# Varying a minibinder against a DUF306 protein

The target was a DUF306 domain-containing protein from Gammaproteobacteria.

Target sequence: MMKMRFFNRWAHMVFLLCNIVLVPASYAAEELVDFDITGSWASEPQLGQLGFVQISYTFSQDGTFMQKADFKSFCGMGAVTPDCDYFWNVSQGKYSLSGSLLKLHHERASSHLKYQGKAEPVLRDMEMQPMTEEMRLSVDQGKLVFTNKKGKAQVFSPVTAGD

Starting minibinder: DDDDDEDEQIFRFISLAKNFIEAELAKDDDGDDDENIKKTASLINFAKKYINIIKSQNTKSDKFKKLTIRLEKLLPKLKKKLKKLKQ

Structure prediction before any mutation:
Amino acid sequence: MMKMRFFNRWAHMVFLLCNIVLVPASYAAEELVDFDITGSWASEPQLGQLGFVQISYTFSQDGTFMQKADFKSFCGMGAVTPDCDYFWNVSQGKYSLSGSLLKLHHERASSHLKYQGKAEPVLRDMEMQPMTEEMRLSVDQGKLVFTNKKGKAQVFSPVTAGD
Amino acid sequence: DDDDDEDEQIFRFISLAKNFIEAELAKDDDGDDDENIKKTASLINFAKKYINIIKSQNTKSDKFKKLTIRLEKLLPKLKKKLKKLKQ
């Protein structure tokens, strides 16, 4: 009886070691297979001396995206830039997701500056050289994690409609 | 090193800000002289702050160096416009 239990435990350990060697790549690949990234996602990363930037992405079913970047501290940098209230950018283009590789092809952009006491922002459609951003996408507890080539991550939470 | 590729978001945001300053500089000075003075002074401050942001990144990237040069070239043009508005 002891030899049979010991033999089964030894065979079980060999099986577990083989599974450990094979499992990491297989489970990581499955985590991304059917996640639908369409919708709106927001983050507030610190971008060096730009400070905290509120970034949102909206991914549409038609393969287009919109990025909004709100520079919340921009108008407060130093003595408040005269009459500056809000400054933000909008960038738009097409996206693709191949496995975990997210590509964002930026096609057009605009800058928006709202002055204090004005109802409407000043809109500038900007000449933008088309460019493609590439990043690794993963999902962690219902959040999008965008990881750049240096392994730095930005974590985006879903935006609830109306809030 | 490859820090240039990781700073692509920062480069893009500052490039858009540079383009915004260029577009505002190229516009006619319609309307109130006091409002145009405030706007032009604000654009000078924006350009200076973005130059300092790039320099604080301590990057050796050619694209950031070129962006700094372009922003620095805007400063004398903006200062000349500000002087004209104040006469």

All structures and changes in binding described here were predicted by computation, and none was checked by experiment.

## The two helices and the leading loop

Glu35Trp + Lys38Leu weakened predicted binding. In the binder's second helix, Glu35 had formed a salt bridge with target Lys118. Tryptophan lay against that lysine and Tyr115 instead, while Leu38 met target Pro82. The added nonpolar contact may not have repaid the lost charge pair, and the starting design remained the template.

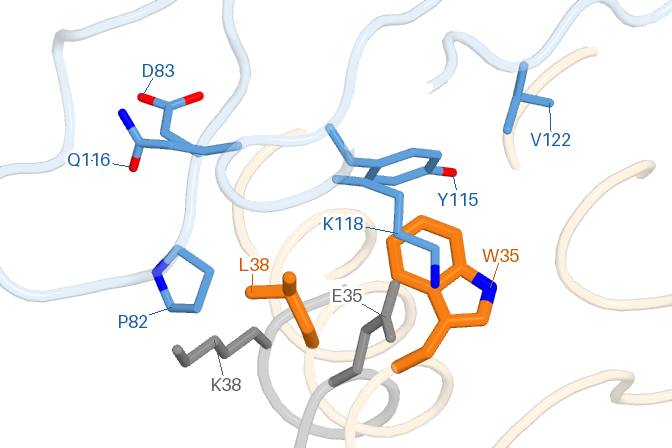
Glu35Trp + Lys38Leu near target Pro82, Tyr115 and Lys118, with old side chains gray, new ones orange and target residues blue. These views use one predicted model apiece and draw its polar contacts as dashes; the text goes by what most predictions agree on, which may be fewer bonds.

With Asn19Met + Ile53Thr, predicted binding was much weaker. Binder Asn19 had hydrogen-bonded to the backbone of target Glu127, and Ile53 had rested against target Gln49 and Leu50. The variant could not be placed reliably, leaving the responsible substitution unclear.

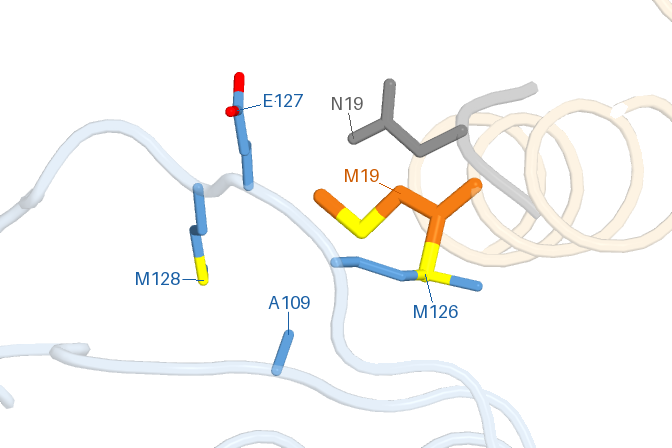
Asn19Met beside target Met126 and Glu127.

Glu8Gln + Lys39Arg gave stronger predicted binding and became the template. Binder position 8 made no lasting contact with either side chain. Lys39 had only grazed target Tyr115, whereas the longer arginine settled against the ring, despite the nearby positive charge of target Lys118. That contact may have helped, though neither substitution was tried alone.

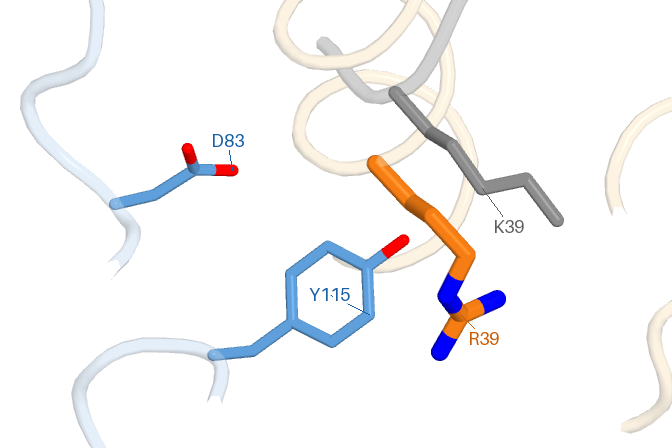
Lys39Arg with target Asp83 and Tyr115.

Predicted binding fell sharply with Arg12Phe + Ile53Leu. In the first helix, Phe12 traded arginine's hydrogen bond to target Gln67 for contact with Ser91, Met128 and Met131. Leu53 kept target Gln49 and Leu50 but lost Phe74. The binder also shifted, pulling its Ala17 off target Phe87, so the damage could not be assigned to one site.

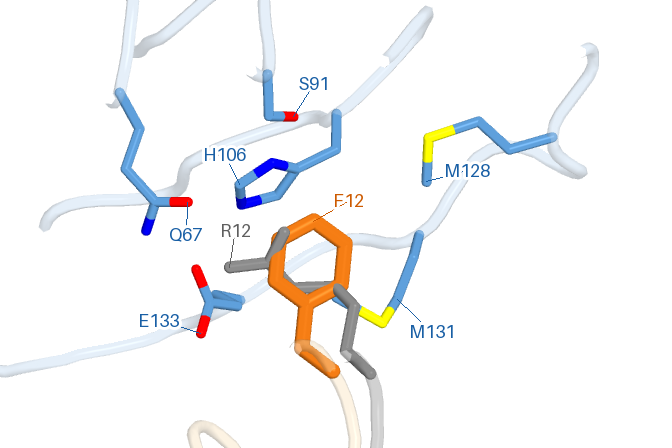
Arg12Phe among target Gln67, Ser91, Met128 and Met131.

Asp1Asn + Ile10Pro also made predicted binding much weaker. The binder's first residue hardly reached the target in either form. Ile10 had touched target Leu47 and Leu50, but proline kept only Leu50, and the binder's leading loop lost hydrogen bonds to the target backbone. Proline lacks a backbone NH and may have distorted the start of the helix.

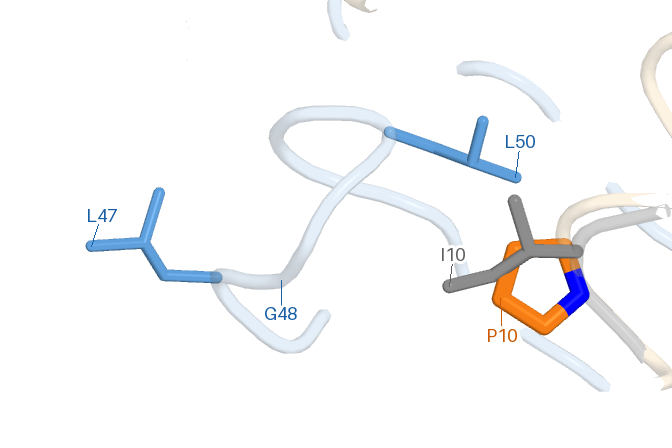
Ile10Pro beside target Leu47 and Leu50.

## The target's strands and their neighboring loops

Glu6Asp + Phe13Asn strengthened predicted binding, and both were carried forward. Binder Phe13 had filled a nonpolar patch formed by target Leu47, Leu50, Ile55, Ala69 and Phe71. Asparagine kept Ala69 and Phe71 and hydrogen-bonded to target Asn89 through both side chain and backbone. Asp6 gave up glutamate's contacts, including a salt bridge to target Lys152, for a hydrogen bond to Asn148.

The binder settled into a new position, with its Gln9 bonding to target Tyr57 and its Ile14 reaching Phe71. A smaller, polar residue at 13 plausibly let the helix fit the polar groups on these strands.

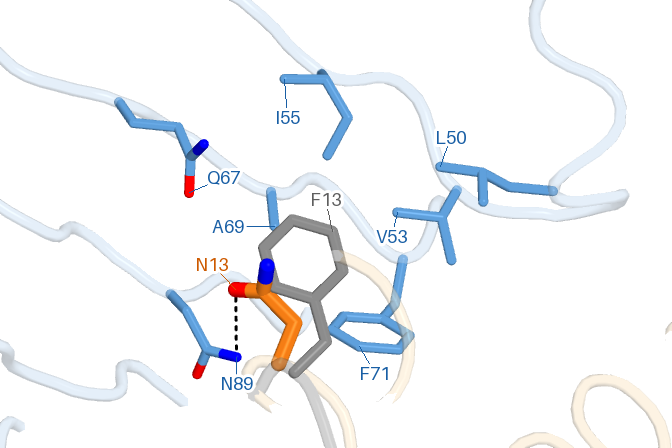
Phe13Asn with target Ile55, Ala69, Phe71 and Asn89.

For Arg12Phe + Phe20Asn, predicted binding was far weaker, and no dependable bound structure emerged. Binder Arg12 had contacted target Gln67 and His106, while Phe20 had sat among Phe87, Ser111, Leu113, Val122, Arg124 and Met126. A small amide could hardly cover that broad, largely nonpolar surface, making position 20 a likely source of the loss.

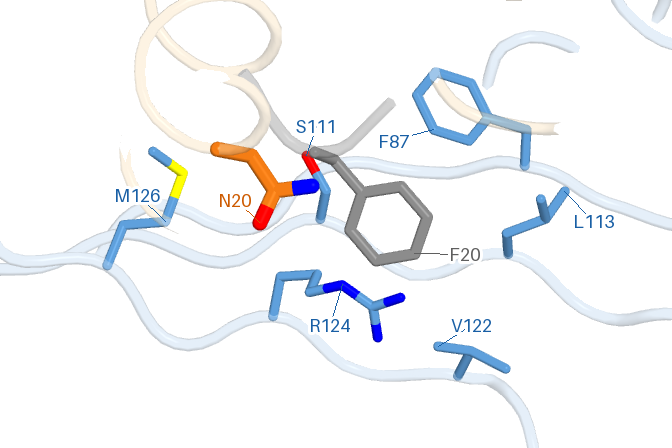
Phe20Asn with target Phe87, Leu113, Val122 and Arg124.

Arg39Tyr + Ile53Glu left predicted binding about the same, so the template stayed. Tyr39 extended arginine's contact with target Tyr115 to Leu113 and Val122. Glu53 retained isoleucine's contact with target Phe52 but lost Phe71. Either these effects offset each other or neither mattered much.

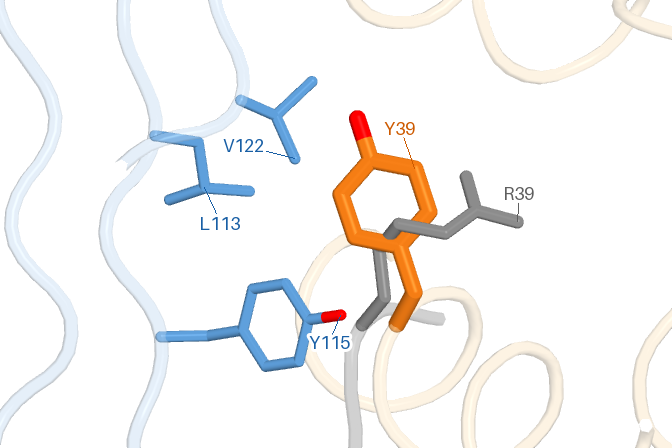
Arg39Tyr against target Leu113, Tyr115 and Val122.

Phe46Met + Lys49Trp likewise made little difference to predicted binding and was not kept. Methionine preserved the contacts of binder Phe46 with target Phe74, Phe87 and Leu113, though not Asp85 or Tyr86. Trp49 stayed on target Phe74 but lacked lysine's hydrogen bonds to the backbone of Phe71 and Lys72. This aromatic surface seemed to accept different nonpolar shapes.

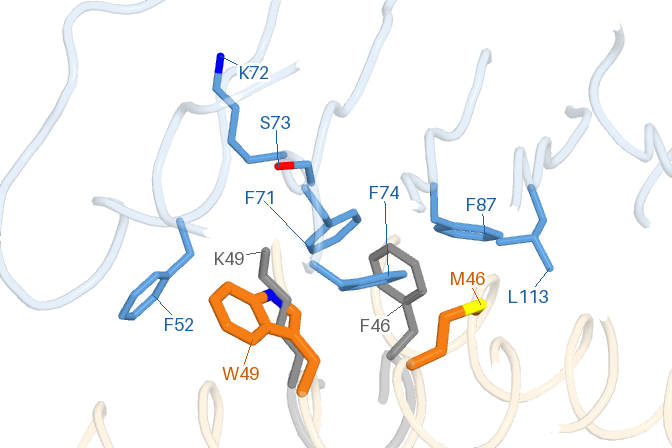
Phe46Met + Lys49Trp near target Phe71, Phe74, Phe87 and Leu113.

Leu16Val + Glu24Ser caused a large drop in predicted binding. Binder Leu16 had nestled against target Asn89, Ala109 and Met126, and Glu24 had formed a salt bridge with target Arg124. The variant's placement was uncertain, but valine has less reach and serine has no charge. Both also favor helices less than the residues they replaced.

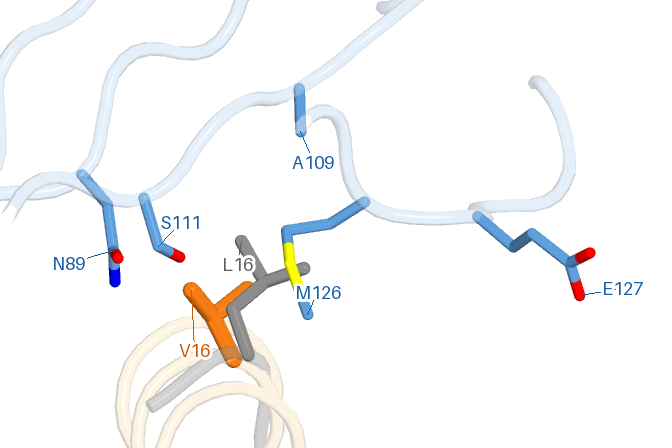
Leu16Val, laid onto the template's pose, near target Asn89, Ala109 and Met126.

Predicted binding grew stronger with Arg12Phe + Tyr50Phe, which became the template. Phe12 kept arginine's contact with target His106 and added Ser91, Met128 and Met131, whose flexible methionines suit an aromatic ring. Target Gln67 lost its arginine partner but bonded to binder Asn13 instead. Phe50 touched target Phe71 and Phe87, just as tyrosine had.

Arg12Phe had already appeared in two variants with much weaker predicted binding. Its effect therefore seemed to depend on the surrounding sequence, or to have been masked by the accompanying substitutions.

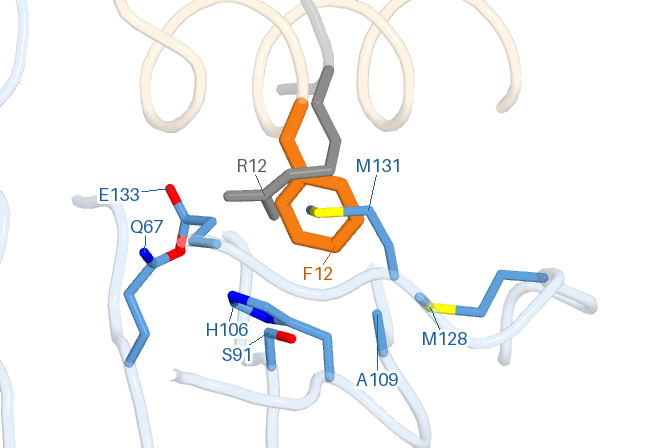
Arg12Phe with target Gln67, His106, Met128 and Met131.

## Around target Phe87 and Tyr115

Gln8Arg + Ala17Pro made predicted binding much weaker. Arg8 reached target Met131, where glutamine had only skirted the surface, and Pro17 touched target Phe87 as alanine had. However, the binder moved, and its Gln9 lost target Ile55 and Tyr57. A proline in mid-helix may have bent the segment that carried these contacts.

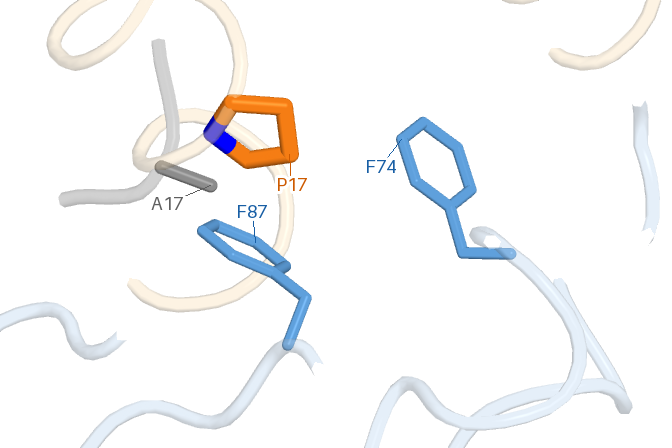
Ala17Pro near target Phe74 and Phe87.

Predicted binding was essentially unchanged by Asp2Glu + Arg39Gln, and the template was retained. Binder position 2 had no stable partner before or after. Glutamine lay on target Tyr115 as arginine had, suggesting that position 39 did not need a positive charge.

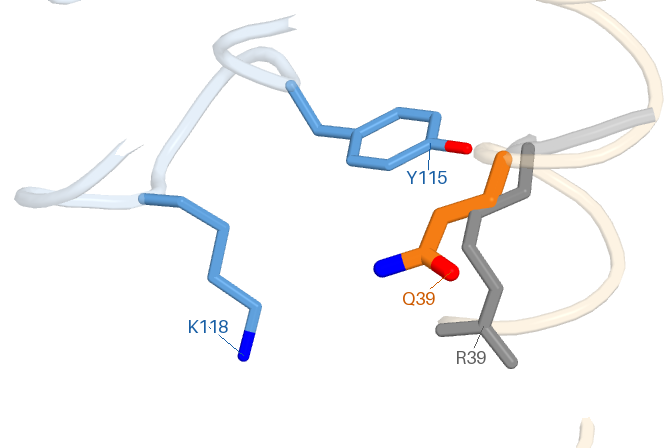
Arg39Gln beside target Tyr115 and Lys118.

Asn13His + Ile14Glu led to far weaker predicted binding, with no trustworthy placement of the binder. Its Asn13 had bonded to target Gln67 and Asn89, and its Ile14 had leaned on Phe71. Histidine may have been a poor geometric match for those hydrogen bonds, while glutamate would have put a charge against an aromatic ring.

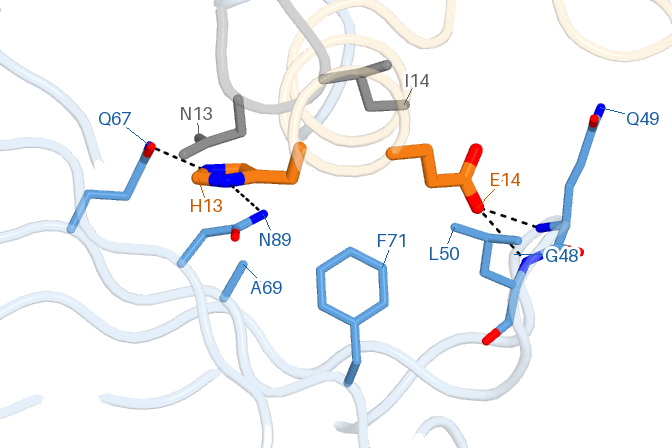
Asn13His + Ile14Glu near target Gln67, Phe71 and Asn89.

Ala17Val + Glu35Asp also weakened predicted binding substantially. Asp35 preserved the salt bridge to target Lys118 and added a hydrogen bond to Tyr115. Val17 still touched target Phe87, but binder Ile14, Asn19 and Phe20 lost Phe71, Met126 and Val122, respectively. The branched valine may have propped the first helix away from a surface that alanine had fitted closely.

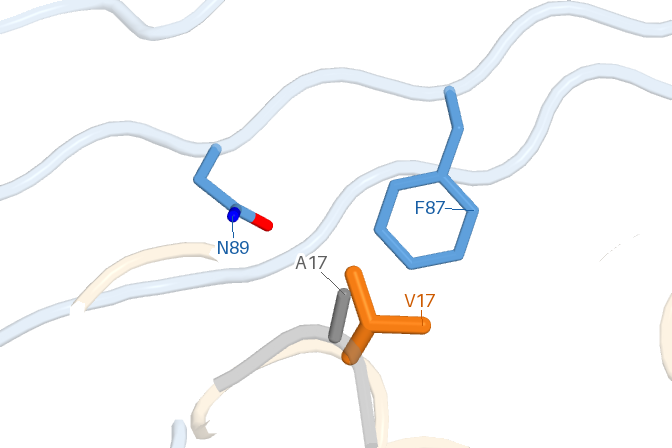
Ala17Val beside target Phe87 and Asn89.

With Leu16Ser + Ser42Tyr, predicted binding was again much weaker. Ser16 kept only target Met126, losing leucine's contacts with Asn89 and Ala109. Binder Ser42 had hydrogen-bonded to target Asp85 and touched Tyr115, whereas tyrosine scarcely met either, and the binder shifted. Too little bulk at 16, too much at 42, or both could explain the result.

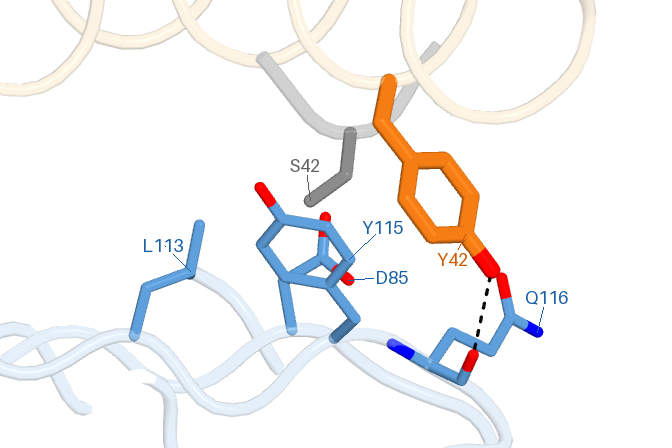
Ser42Tyr near target Asp85 and Tyr115.

Ala41Pro + Phe50Ala produced about the same predicted binding and was not adopted. Binder position 41 stayed clear of the target, and Ala50 lost the ring's contacts with target Phe71 and Phe87. Binder Ala17 and Phe46 now reached Phe71, perhaps compensating. The contacts did not explain why this helix tolerated a proline.

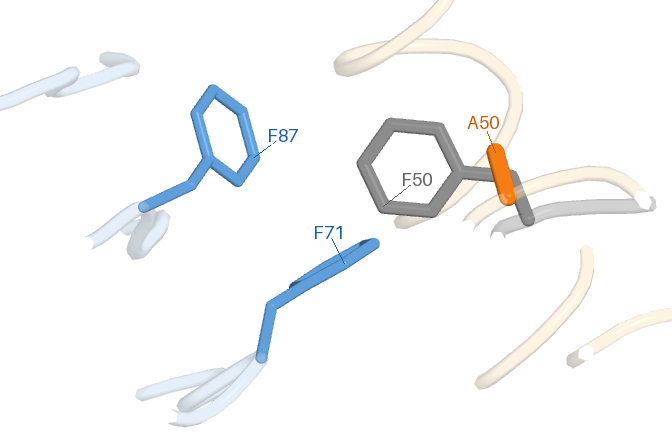
Phe50Ala with target Phe71 and Phe87.

Phe20Trp + Lys27Glu gave much weaker predicted binding. Glu27 replaced a like-charge encounter with target Arg124 by a salt bridge, normally a favorable exchange. Trp20 kept most of phenylalanine's neighbors, swapping target Val122 for Met126, but binder Ile14 lost target Phe71 and binder Glu24 lost its hydrogen bond to Tyr115. The larger ring may have disturbed the fit of the helix.

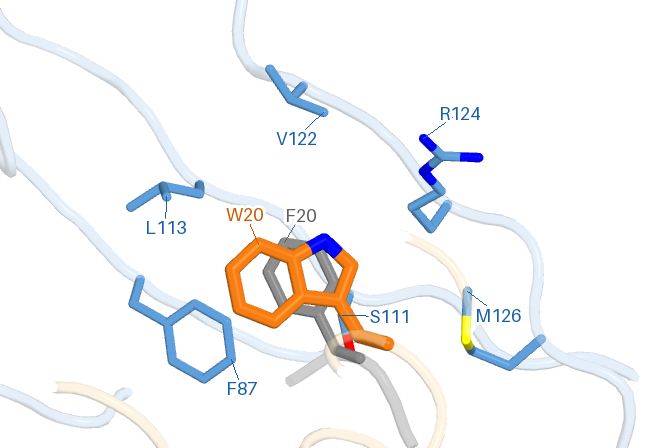
Phe20Trp with target Phe87, Leu113, Val122, Arg124 and Met126.

## The whole interface

The best design carried Glu6Asp, Glu8Gln, Arg12Phe, Phe13Asn, Lys39Arg and Tyr50Phe. Its predicted binding was far stronger than the starting design's, and its interface was modelled with confidence.

Final sequence: DDDDDDDQQIFFNISLAKNFIEAELAKDDDGDDDENIKRTASLINFAKKFINIIKSQNTKSDKFKKLTIRLEKLLPKLKKKLKKLKQ

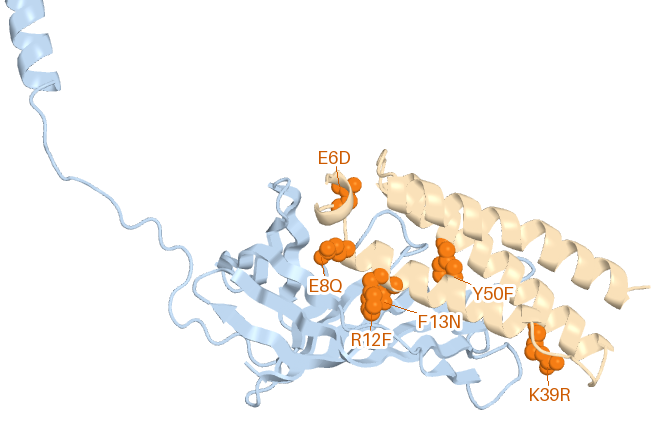
The final complex, with the target pale blue, the binder pale orange and side chains that differ from the start as orange spheres.

Because substitutions came in pairs, the preferences at single positions remain inferences. The predictions favored a closely fitted first helix that mixed polar and nonpolar contacts. Binder Gln9 bonded to target Tyr57 and Gln154, and Asn13 to target Gln67 and Asn89. Around them, the favored side chains were phenylalanine at 12 beside target Met128 and Met131, isoleucine at 14 on Phe71, leucine at 16 on Ala109 and a small alanine at 17 against Phe87. Position 20 appeared to need a ring of phenylalanine's size over target Phe87, Leu113 and Val122.

At the edges, the best model paired binder Asp5, Asp6 and Asp7 with target Lys149, Lys150 and Lys152, binder Glu24 with Arg124, and binder Glu35 with Lys118. The second helix covered the target's aromatic residues and was more forgiving, accepting changes at 39, 46, 49 and 50, although a small hydrogen-bonding serine seemed preferable at 42.

The predictions argued against proline in the first helix, shrinking Leu16, enlarging Ala17 or Ser42, placing a charge at 14, and replacing Phe20 with something much smaller or larger. They favored preserving the fit of the first helix over adding an isolated contact.